# Editing a minibinder against an SCP2 domain-containing protein

The binder covers a mostly helical surface, where a hydrophobic patch is bordered by charged side chains and loops. The target is an SCP2 domain-containing protein from unclassified Actinomycetota, and the sequence used may be just one domain of it. All structures and binding effects here are computed predictions, not measurements.

Target sequence: MTDPTNEFFRELGTRGNEPLLKDATATVRFDITQDRQTDRWCLQINHGNVRVSTGDAEADGVIGAGRSLFNGIARGEVNAMAALLRGELTVDGEPDLLVLCQRLFPEPPRTRDRQPGATEGWRRS

Starting binder, 67 residues: SLEALKRRFKIMGKIAIRLSKEELAKAESGEELEKVKSKIRADIAGFAEVAEKVGNPELFNEMLSLV

Co-folded model of the target and the binder:
């Protein structure tokens, strides 16, 4: 059985160097809550190398989310910035850490340019 | 509330724009540059999604004017 949250963090720990993060050094904890239980995942980012562990290690910031929401993020179905703006995802610490971590998330489906001329503008003429 | 949403747009917009400028300046190849642009587009899409859902496109335009 596949759990998108668990699979995301397990796969993340195997990715090796992330080029977009090679100037980053930070420890970020994710607190993922379901049914009054909180799973804690810690990301240690050292110049693009990302290590993942579990537990309540000290972190530069803590990102909080419900498991259903984070499953959507892990599947690329939910935009994490949008979730933060709506207040569904929280950041305790510097908000820059969320933007940094977004480099690790799959892209949501609506991020590609659509051809505007193939849709609404031309059909109205 | 709309006021709280507006504050979050401005705060997060300034952070995203600043990080994006740093990433664009540090991109060393066309492939890296395109990846940076793709991630910036994803950030912008998040702002646009929320502005559209609440029916206030000026939130998005104001965020973009911070550049």
């Amino acid at each position: 059985m596949t759990d998108p949250t668990n699979e995301f963090f397990r796969e993340l720990g195997t990715r090796g160097n992330e080029p977009l993060l090679k100037d980053a050094t930070a420890t970020v904890r994710f607190d993922i809550t379901q049914d009054r239980q909180t799973d804690r995942w810690c990301l240690q980012i050292n110049h693009g190398n990302v290590r993942v562990s579990t537990g309540d290690a000290e972190a530069d910031g803590v990102i909080g989310a419900g498991r259903s929401l984070f499953n959507g993020i892990a599947r690329g179905e939910v935009n994490a910035m949008a979730a933060l703006l709506r207040g569904e995802l929280t950041v305790d610490g510097e908000p820059d850490l969320l933007v940094l971590c977004q480099r690790l998330f799959p892209e949501p489906p609506r991020t590609r340019d659509r051809q505007p001329g193939a849709t609404e503008g031309w059909r109205r003429s | 509330s709309l006021e709280a949403l507006k504050r979050r747009f401005k705060i997060m917009g300034k952070i995203a724009i600043r990080l994006s400028k740093e990433e664009l300046a540090k991109a060393e190849s066309g492939e890296e540059l395109e990846k940076v642009k793709s991630k910036i587009r994803a950030d912008i899409a998040g702002f646009a999604e929320v502005a559209e859902k609440v029916g206030n496109p000026e939130l998005f335009n104001e965020m973009l004017s911070l550049v």

Each variant applies edits to the incumbent, the best binder so far, and is compared with it. Edits come in pairs, so their individual effects are hard to separate.

Variant 1. Does p.Ala16Tyr with p.Glu49Arg make a better or a worse binder in the prediction? Ala16, in binder helix 1, grazes target Met81; Glu49, in helix 2, forms a salt bridge with target Arg86. Result: a worse binder is predicted. Tyr16 lies against target Met81, Val99 and Arg103 and hydrogen-bonds to Arg103, but Arg49 finds no lasting partner. Reversing the charge beside Arg86 may outweigh the tyrosine's gains.

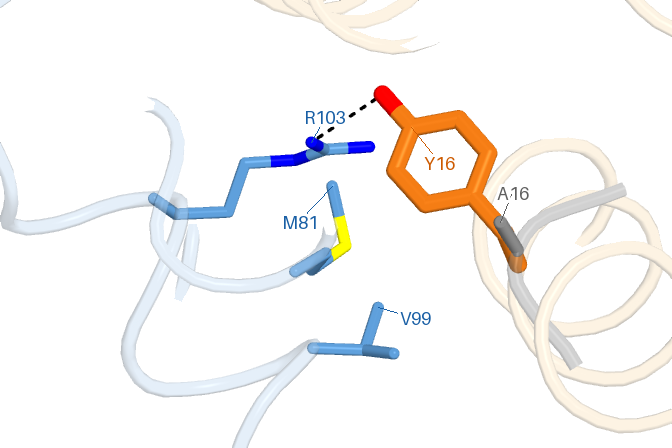
The p.Ala16Tyr edit beside target Met81, Val99 and Arg103, with the old side chain gray, the new one orange and target residues blue. In every panel, a dashed line is a polar contact in that particular model; only those that persist from model to model count as bonds in the text.

Variant 2. Would ordering p.Arg18Lys with p.Glu49Phe be expected to give a better binder? Arg18 in helix 1 forms a salt bridge with target Asp96, as Glu49 does with target Arg86. Result: no, a far worse one is predicted. No reliable binding arrangement emerges. Lysine keeps the charge with less reach, while phenylalanine cannot form a salt bridge, so both pairings may suffer.

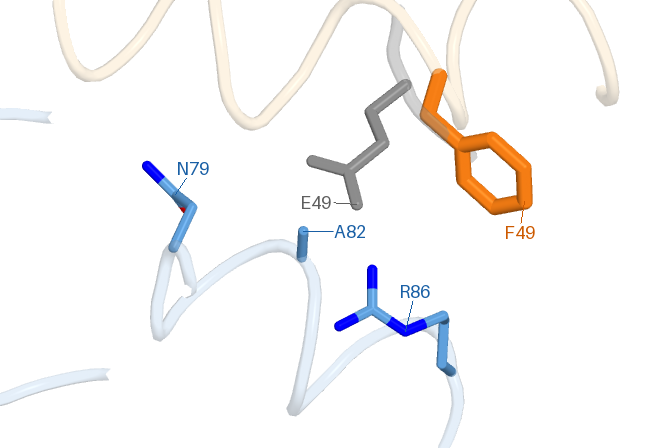
The p.Glu49Phe edit with target Asn79, Ala82 and Arg86.

Variant 3. Is the variant with p.Met12Trp and p.Gly46Met predicted to bind worse? Met12 in helix 1 nestles among target Met81, Leu84, Leu85 and Pro95; Gly46 in helix 2 skims target Asn79, Met81, Ala82 and Leu85. Result: yes, far worse in the prediction. Its placement on the target is uncertain. Both edits add bulk where the proteins already meet, so crowding is plausible.

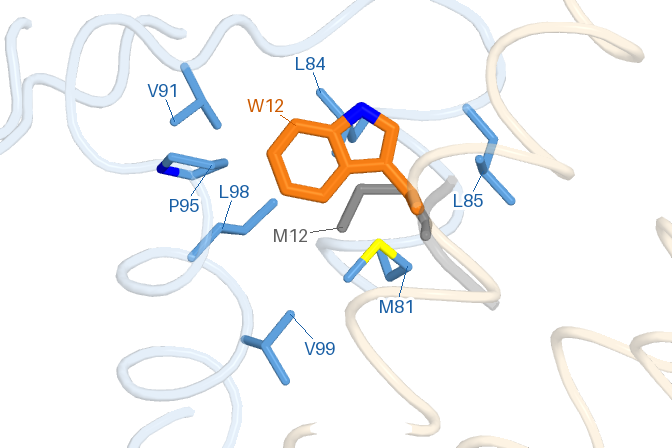
The p.Met12Trp edit among target Met81, Leu84, Leu85 and Pro95.

Variant 4. Do p.Ala42Tyr and p.Gly46Val help or hurt? In helix 2, Ala42's backbone hydrogen-bonds to target Asn79, and Gly46 sits just off the target surface. Result: predicted binding is much worse. Tyr42 hydrogen-bonds to Asn79 and meets target Glu107 and Pro108, while Val46 presses on target Asn79, Met81 and Ala82. However, binder Ser38 and Lys39 lose hydrogen bonds and Leu5 loses its packing, suggesting that the bulk shifts the binder.

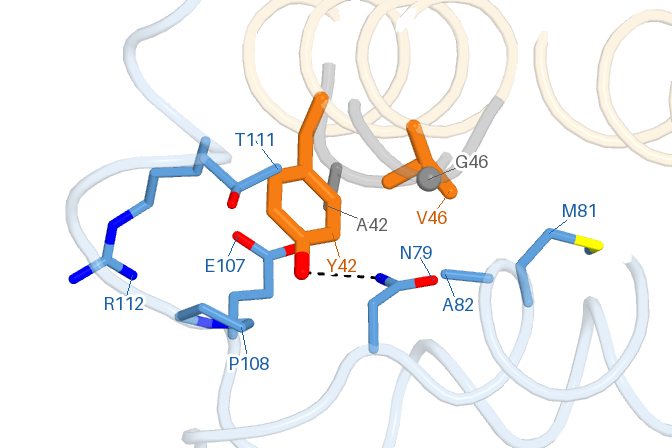
The p.Ala42Tyr and p.Gly46Val edits near target Asn79, Met81, Ala82, Glu107 and Pro108.

Variant 5. Would p.Phe9Leu with p.Ala45Ile be an upgrade? Phe9 in helix 1 rests on target Leu85; Ala45 in helix 2 brushes target Asn79 and Arg110. Result: no, the modelled binder is far worse. Leu9 hardly reaches Leu85, and Ile45 only grazes target Asn79 and Pro108. Contacts appear elsewhere, including with target Arg103, but may not replace the aromatic ring's broad hydrophobic surface.

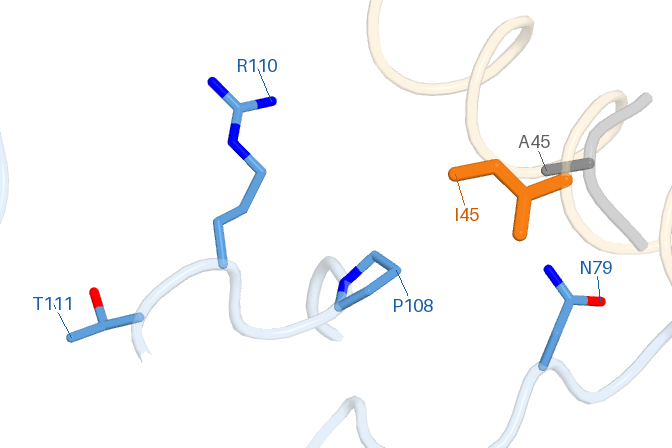
The p.Ala45Ile edit near target Asn79, Pro108 and Arg110.

Variant 6. Will p.Arg8Val with p.Phe47Ile weaken predicted binding? Arg8 in helix 1 lies along target Leu85 and hydrogen-bonds to its backbone; Phe47 in helix 2 covers target Met81 and Leu85. Result: yes, a large decline is predicted. The complex cannot be modelled with confidence. Valine's side chain cannot donate that hydrogen bond, and both replacements probably cover less of the patch.

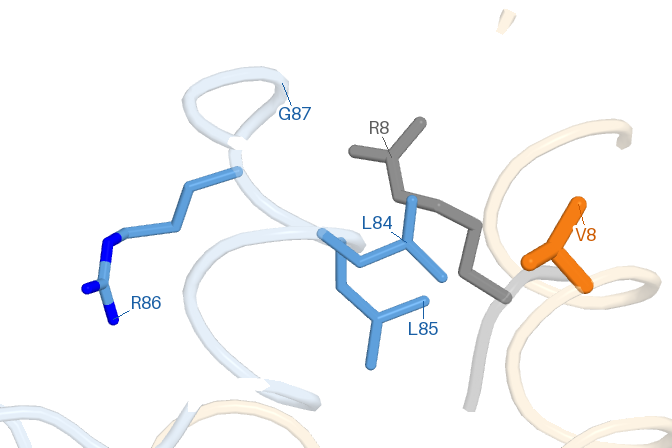
The p.Arg8Val edit beside target Leu84, Leu85 and Arg86.

Variant 7. Is the modelled binder better or worse with p.Phe9Ile and p.Gly46Ala? Phe9 leans on target Leu85, and Gly46 lightly touches the surface around target Ala82. Result: worse, by prediction. Ile9 largely loses Leu85. Ala46 meets target Asn79, Met81 and Ala82, while binder Asp43 loses its hydrogen bond to target Gln102. Even a methyl group may crowd position 46, though the missing ring could equally explain the decline.

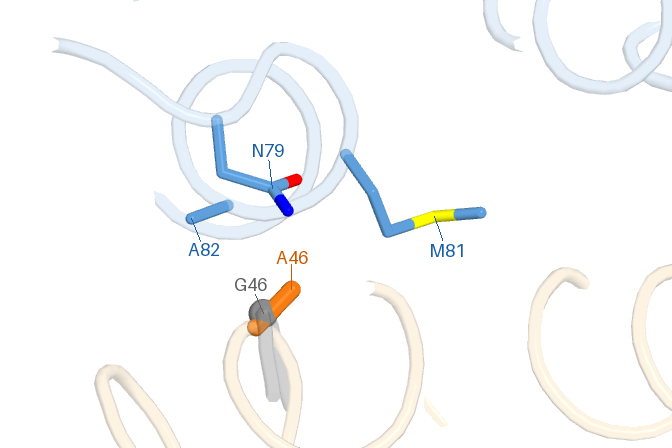
The p.Gly46Ala edit facing target Asn79, Met81 and Ala82.

Variant 8. Would ordering p.Lys39Gln with p.Phe47Tyr improve on the incumbent? Lys39 in helix 2 lies against target Leu20 and Arg103 and hydrogen-bonds to the target's Phe105 backbone; Phe47 contacts target Met81 and Leu85. Result: no, an equivalent binder is predicted, and the incumbent stays. Gln39 loses the hydrogen bond, but both new residues keep their packing partners, which may be what matters here.

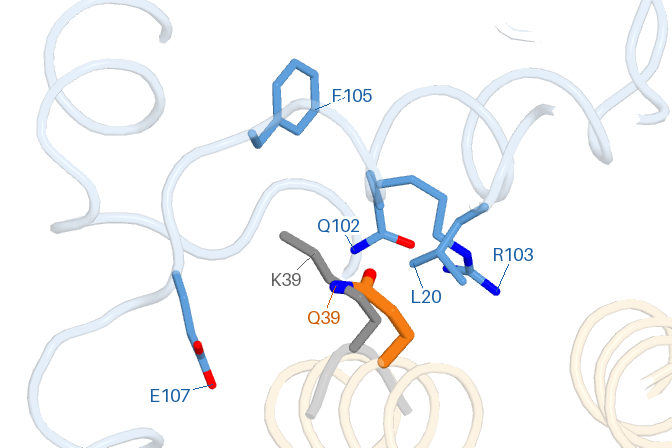
The p.Lys39Gln edit with target Leu20, Arg103 and Phe105.

Variant 9. Does computed binding suffer with p.Ile15Asn and p.Ser38Arg? Ile15 in helix 1 sits on target Pro95, Asp96 and Val99; Ser38 in helix 2 hydrogen-bonds to target Glu107. Result: yes, predicted binding is far worse. Asn15 hydrogen-bonds to Asp96 and Arg38 forms a salt bridge with Glu107, but position 15 loses Pro95 and Val99, and binder Met12 leaves target Leu85. The new polar bonds seem a poor exchange for hydrophobic packing.

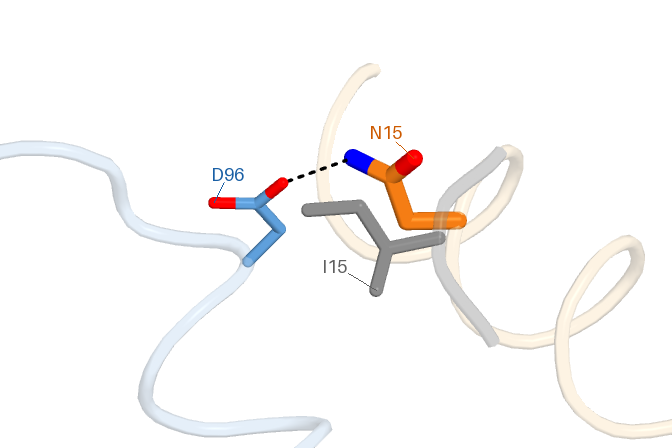
The p.Ile15Asn edit beside target Asp96, with the old binder superimposed on the new pose.

Variant 10. Are p.Leu5Ala and p.Gly46Leu predicted to make a stronger or a weaker binder? Leu5, early in helix 1, contacts target Leu85; Gly46 skims target Met81 and its neighbours. Result: a far weaker one is expected. No convincing bound structure emerges. Alanine offers less hydrophobic surface, and leucine may again overfill position 46.

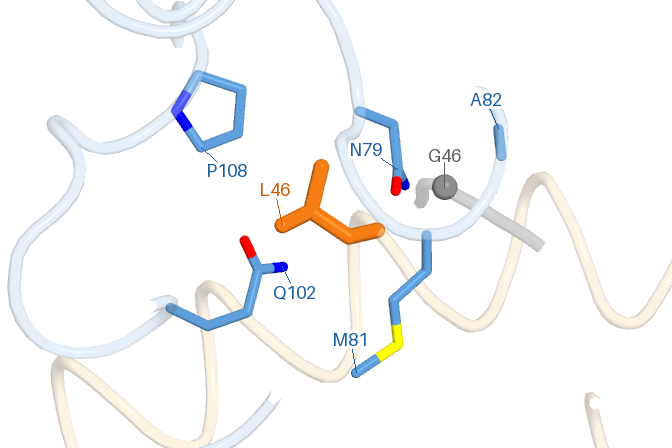
The p.Gly46Leu edit near target Asn79, Met81 and Ala82.

Variant 11. Would p.Arg8Tyr with p.Arg18Tyr be expected to give a better binder? Arg8 hydrogen-bonds to the target's Leu85 backbone, and Arg18 pairs with target Asp96. Result: no, the prediction is far worse. The binder has no dependable position on the target. Tyrosine lacks arginine's charge and flexibility, so it probably reproduces neither interaction well.

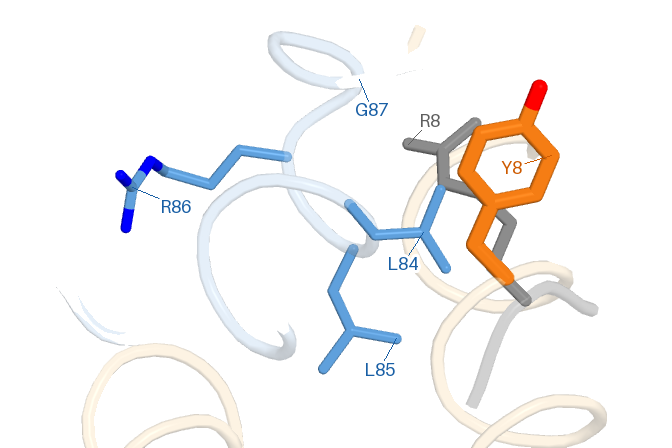
The p.Arg8Tyr edit beside target Leu84, Leu85 and Arg86, with the variant superimposed on the earlier design's pose.

Variant 12. Is the variant with p.Glu23Asp and p.Ser65Ala predicted to bind worse? Glu23 in helix 1 forms a salt bridge with target Arg103; Ser65 in helix 3 has no persistent target contact. Result: no, it is predicted to bind better and becomes the incumbent, carrying both edits forward. Binder Asp23 keeps the bridge, and Ala65 stays off the interface. Binder Glu49 gains packing against target Ala82, while Leu5, Asp43 and Val50 lose contacts. These changes do not explain the gain, though alanine may stabilize its helix.

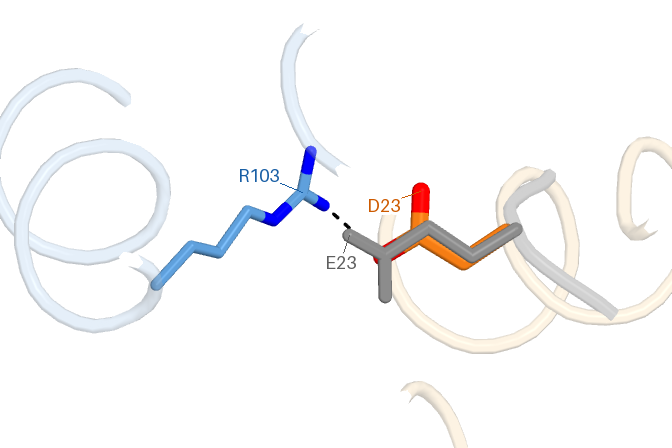
The p.Glu23Asp edit beside target Arg103.

Variant 13. Do p.Leu5Met and p.Lys10Glu make the modelled binder better or worse? Leu5 now only brushes target Leu85, and Lys10, also in helix 1, has no stable target partner. Result: a better binder is predicted, and both edits join the incumbent. Met5 rests against target Arg86, plausibly helped by its longer, flexible side chain. Glu10 stays off the interface but could contribute through overall charge or helix stability.

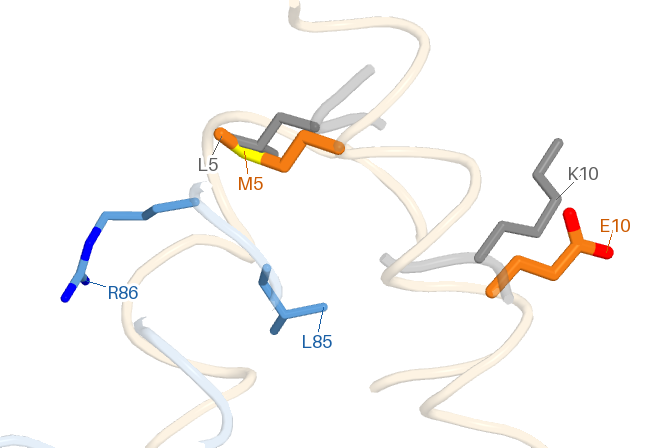
The p.Leu5Met and p.Lys10Glu edits, shown with target Leu85 and Arg86.

Variant 14. Would ordering p.Leu19Val with p.Phe47Tyr bring an improvement? Leu19 in helix 1 touches target Val99; Phe47 covers target Met81 and Leu85. Result: no, a worse binder is predicted. Both replacements keep those partners, but binder Met12 loses target Leu85 and binder Lys35 loses target Leu20. Tyr47 appeared tolerated in variant 8, so suspicion falls on valine, which is shorter and less suited to helices.

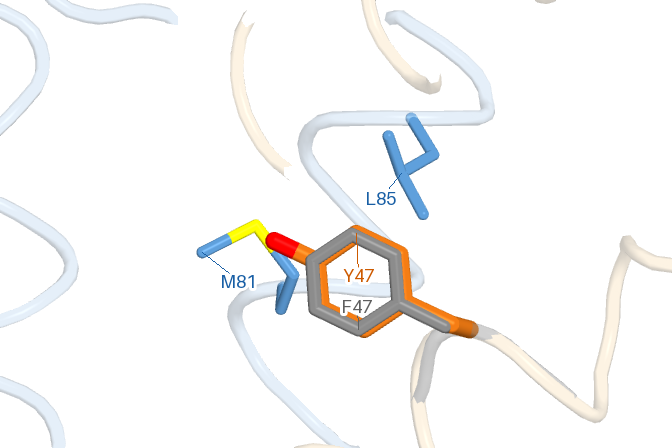
The p.Phe47Tyr edit against target Met81 and Leu85.

Variant 15. Is the variant with p.Lys26Glu and p.Ala42Gly expected to bind less well? Lys26 in helix 1 forms a salt bridge with the target's Asp23; Ala42's backbone hydrogen-bonds to target Asn79. Result: no, about equally in the prediction, so the incumbent stays. Gly42 preserves the backbone bond, which needs no side chain. Glu26 puts a like charge near the target's Asp23, suggesting that the lost bridge contributes little.

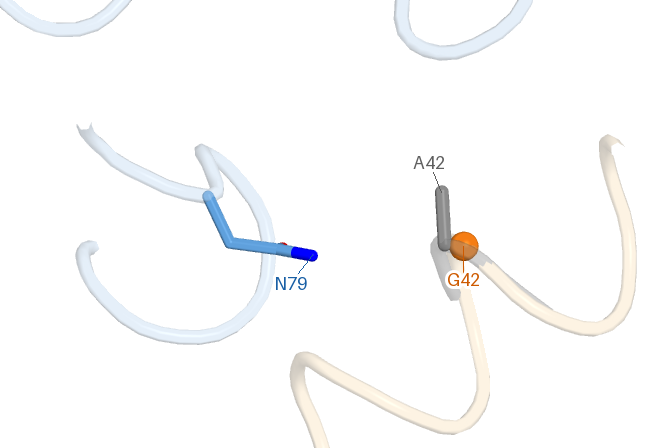
The p.Ala42Gly edit beside target Asn79.

Variant 16. Is a binder with p.Arg8Ala and p.Met12Ser predicted to be better or worse? Arg8 lies along target Leu84 and Leu85 and hydrogen-bonds to their backbones; Met12 contacts both, plus target Met81, Pro95 and Leu98. Result: worse, as modelled. Ala8 merely grazes Leu85, Ser12 retains only Met81, and binder Arg18 loses its bridge to target Asp96. Binder Ile11 picks up Pro95, but the small replacements probably leave the patch underfilled.

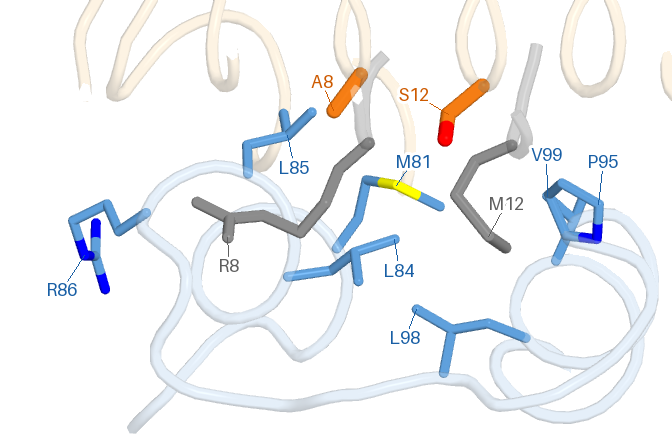
The p.Met12Ser and p.Arg8Ala edits near target Met81, Leu84, Leu85, Pro95 and Leu98.

The best design overall is variant 13, carrying p.Leu5Met, p.Lys10Glu, p.Glu23Asp and p.Ser65Ala. It has a confidently modelled interface and is predicted to bind far better than the starting design.

Final binder: SLEAMKRRFEIMGKIAIRLSKEDLAKAESGEELEKVKSKIRADIAGFAEVAEKVGNPELFNEMLALV

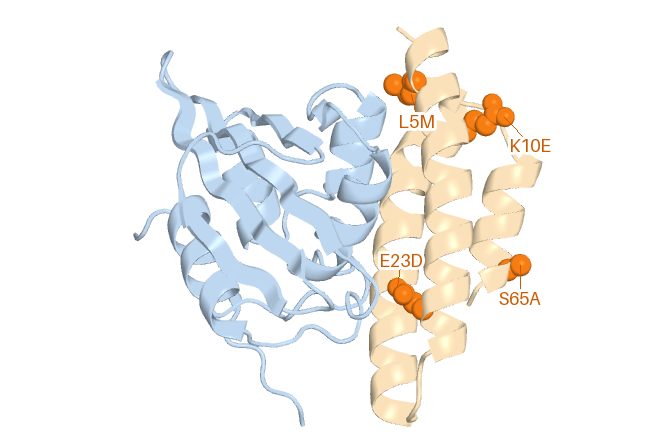
The whole final complex, with the target pale blue, the binder pale orange and side chains that differ from the start as orange spheres.

What does this target want? The predictions favor hydrophobic cover over its Met81, Leu84, Leu85, Pro95 and Val99. On the binder, that means aromatic rings at 9 and 47, flexible methionine at 12, isoleucine at 15 and leucine at 19. Around that core, they favor binder Arg8 reaching the target's Leu84 and Leu85 backbones, Met5 against target Arg86, and complementary charges: binder Arg18 for target Asp96, binder Asp23 for target Arg103, and binder Glu49 for target Arg86. Binder positions 26 and 39 look more forgiving.

Within the limits of paired edits, the predictions argue against shrinking the core side chains, trading their packing for polar bonds, or removing the charges at binder positions 18 and 49. They also favor keeping binder Gly46, where helix 2 passes close to the target: every variant with a larger residue there is predicted to bind worse.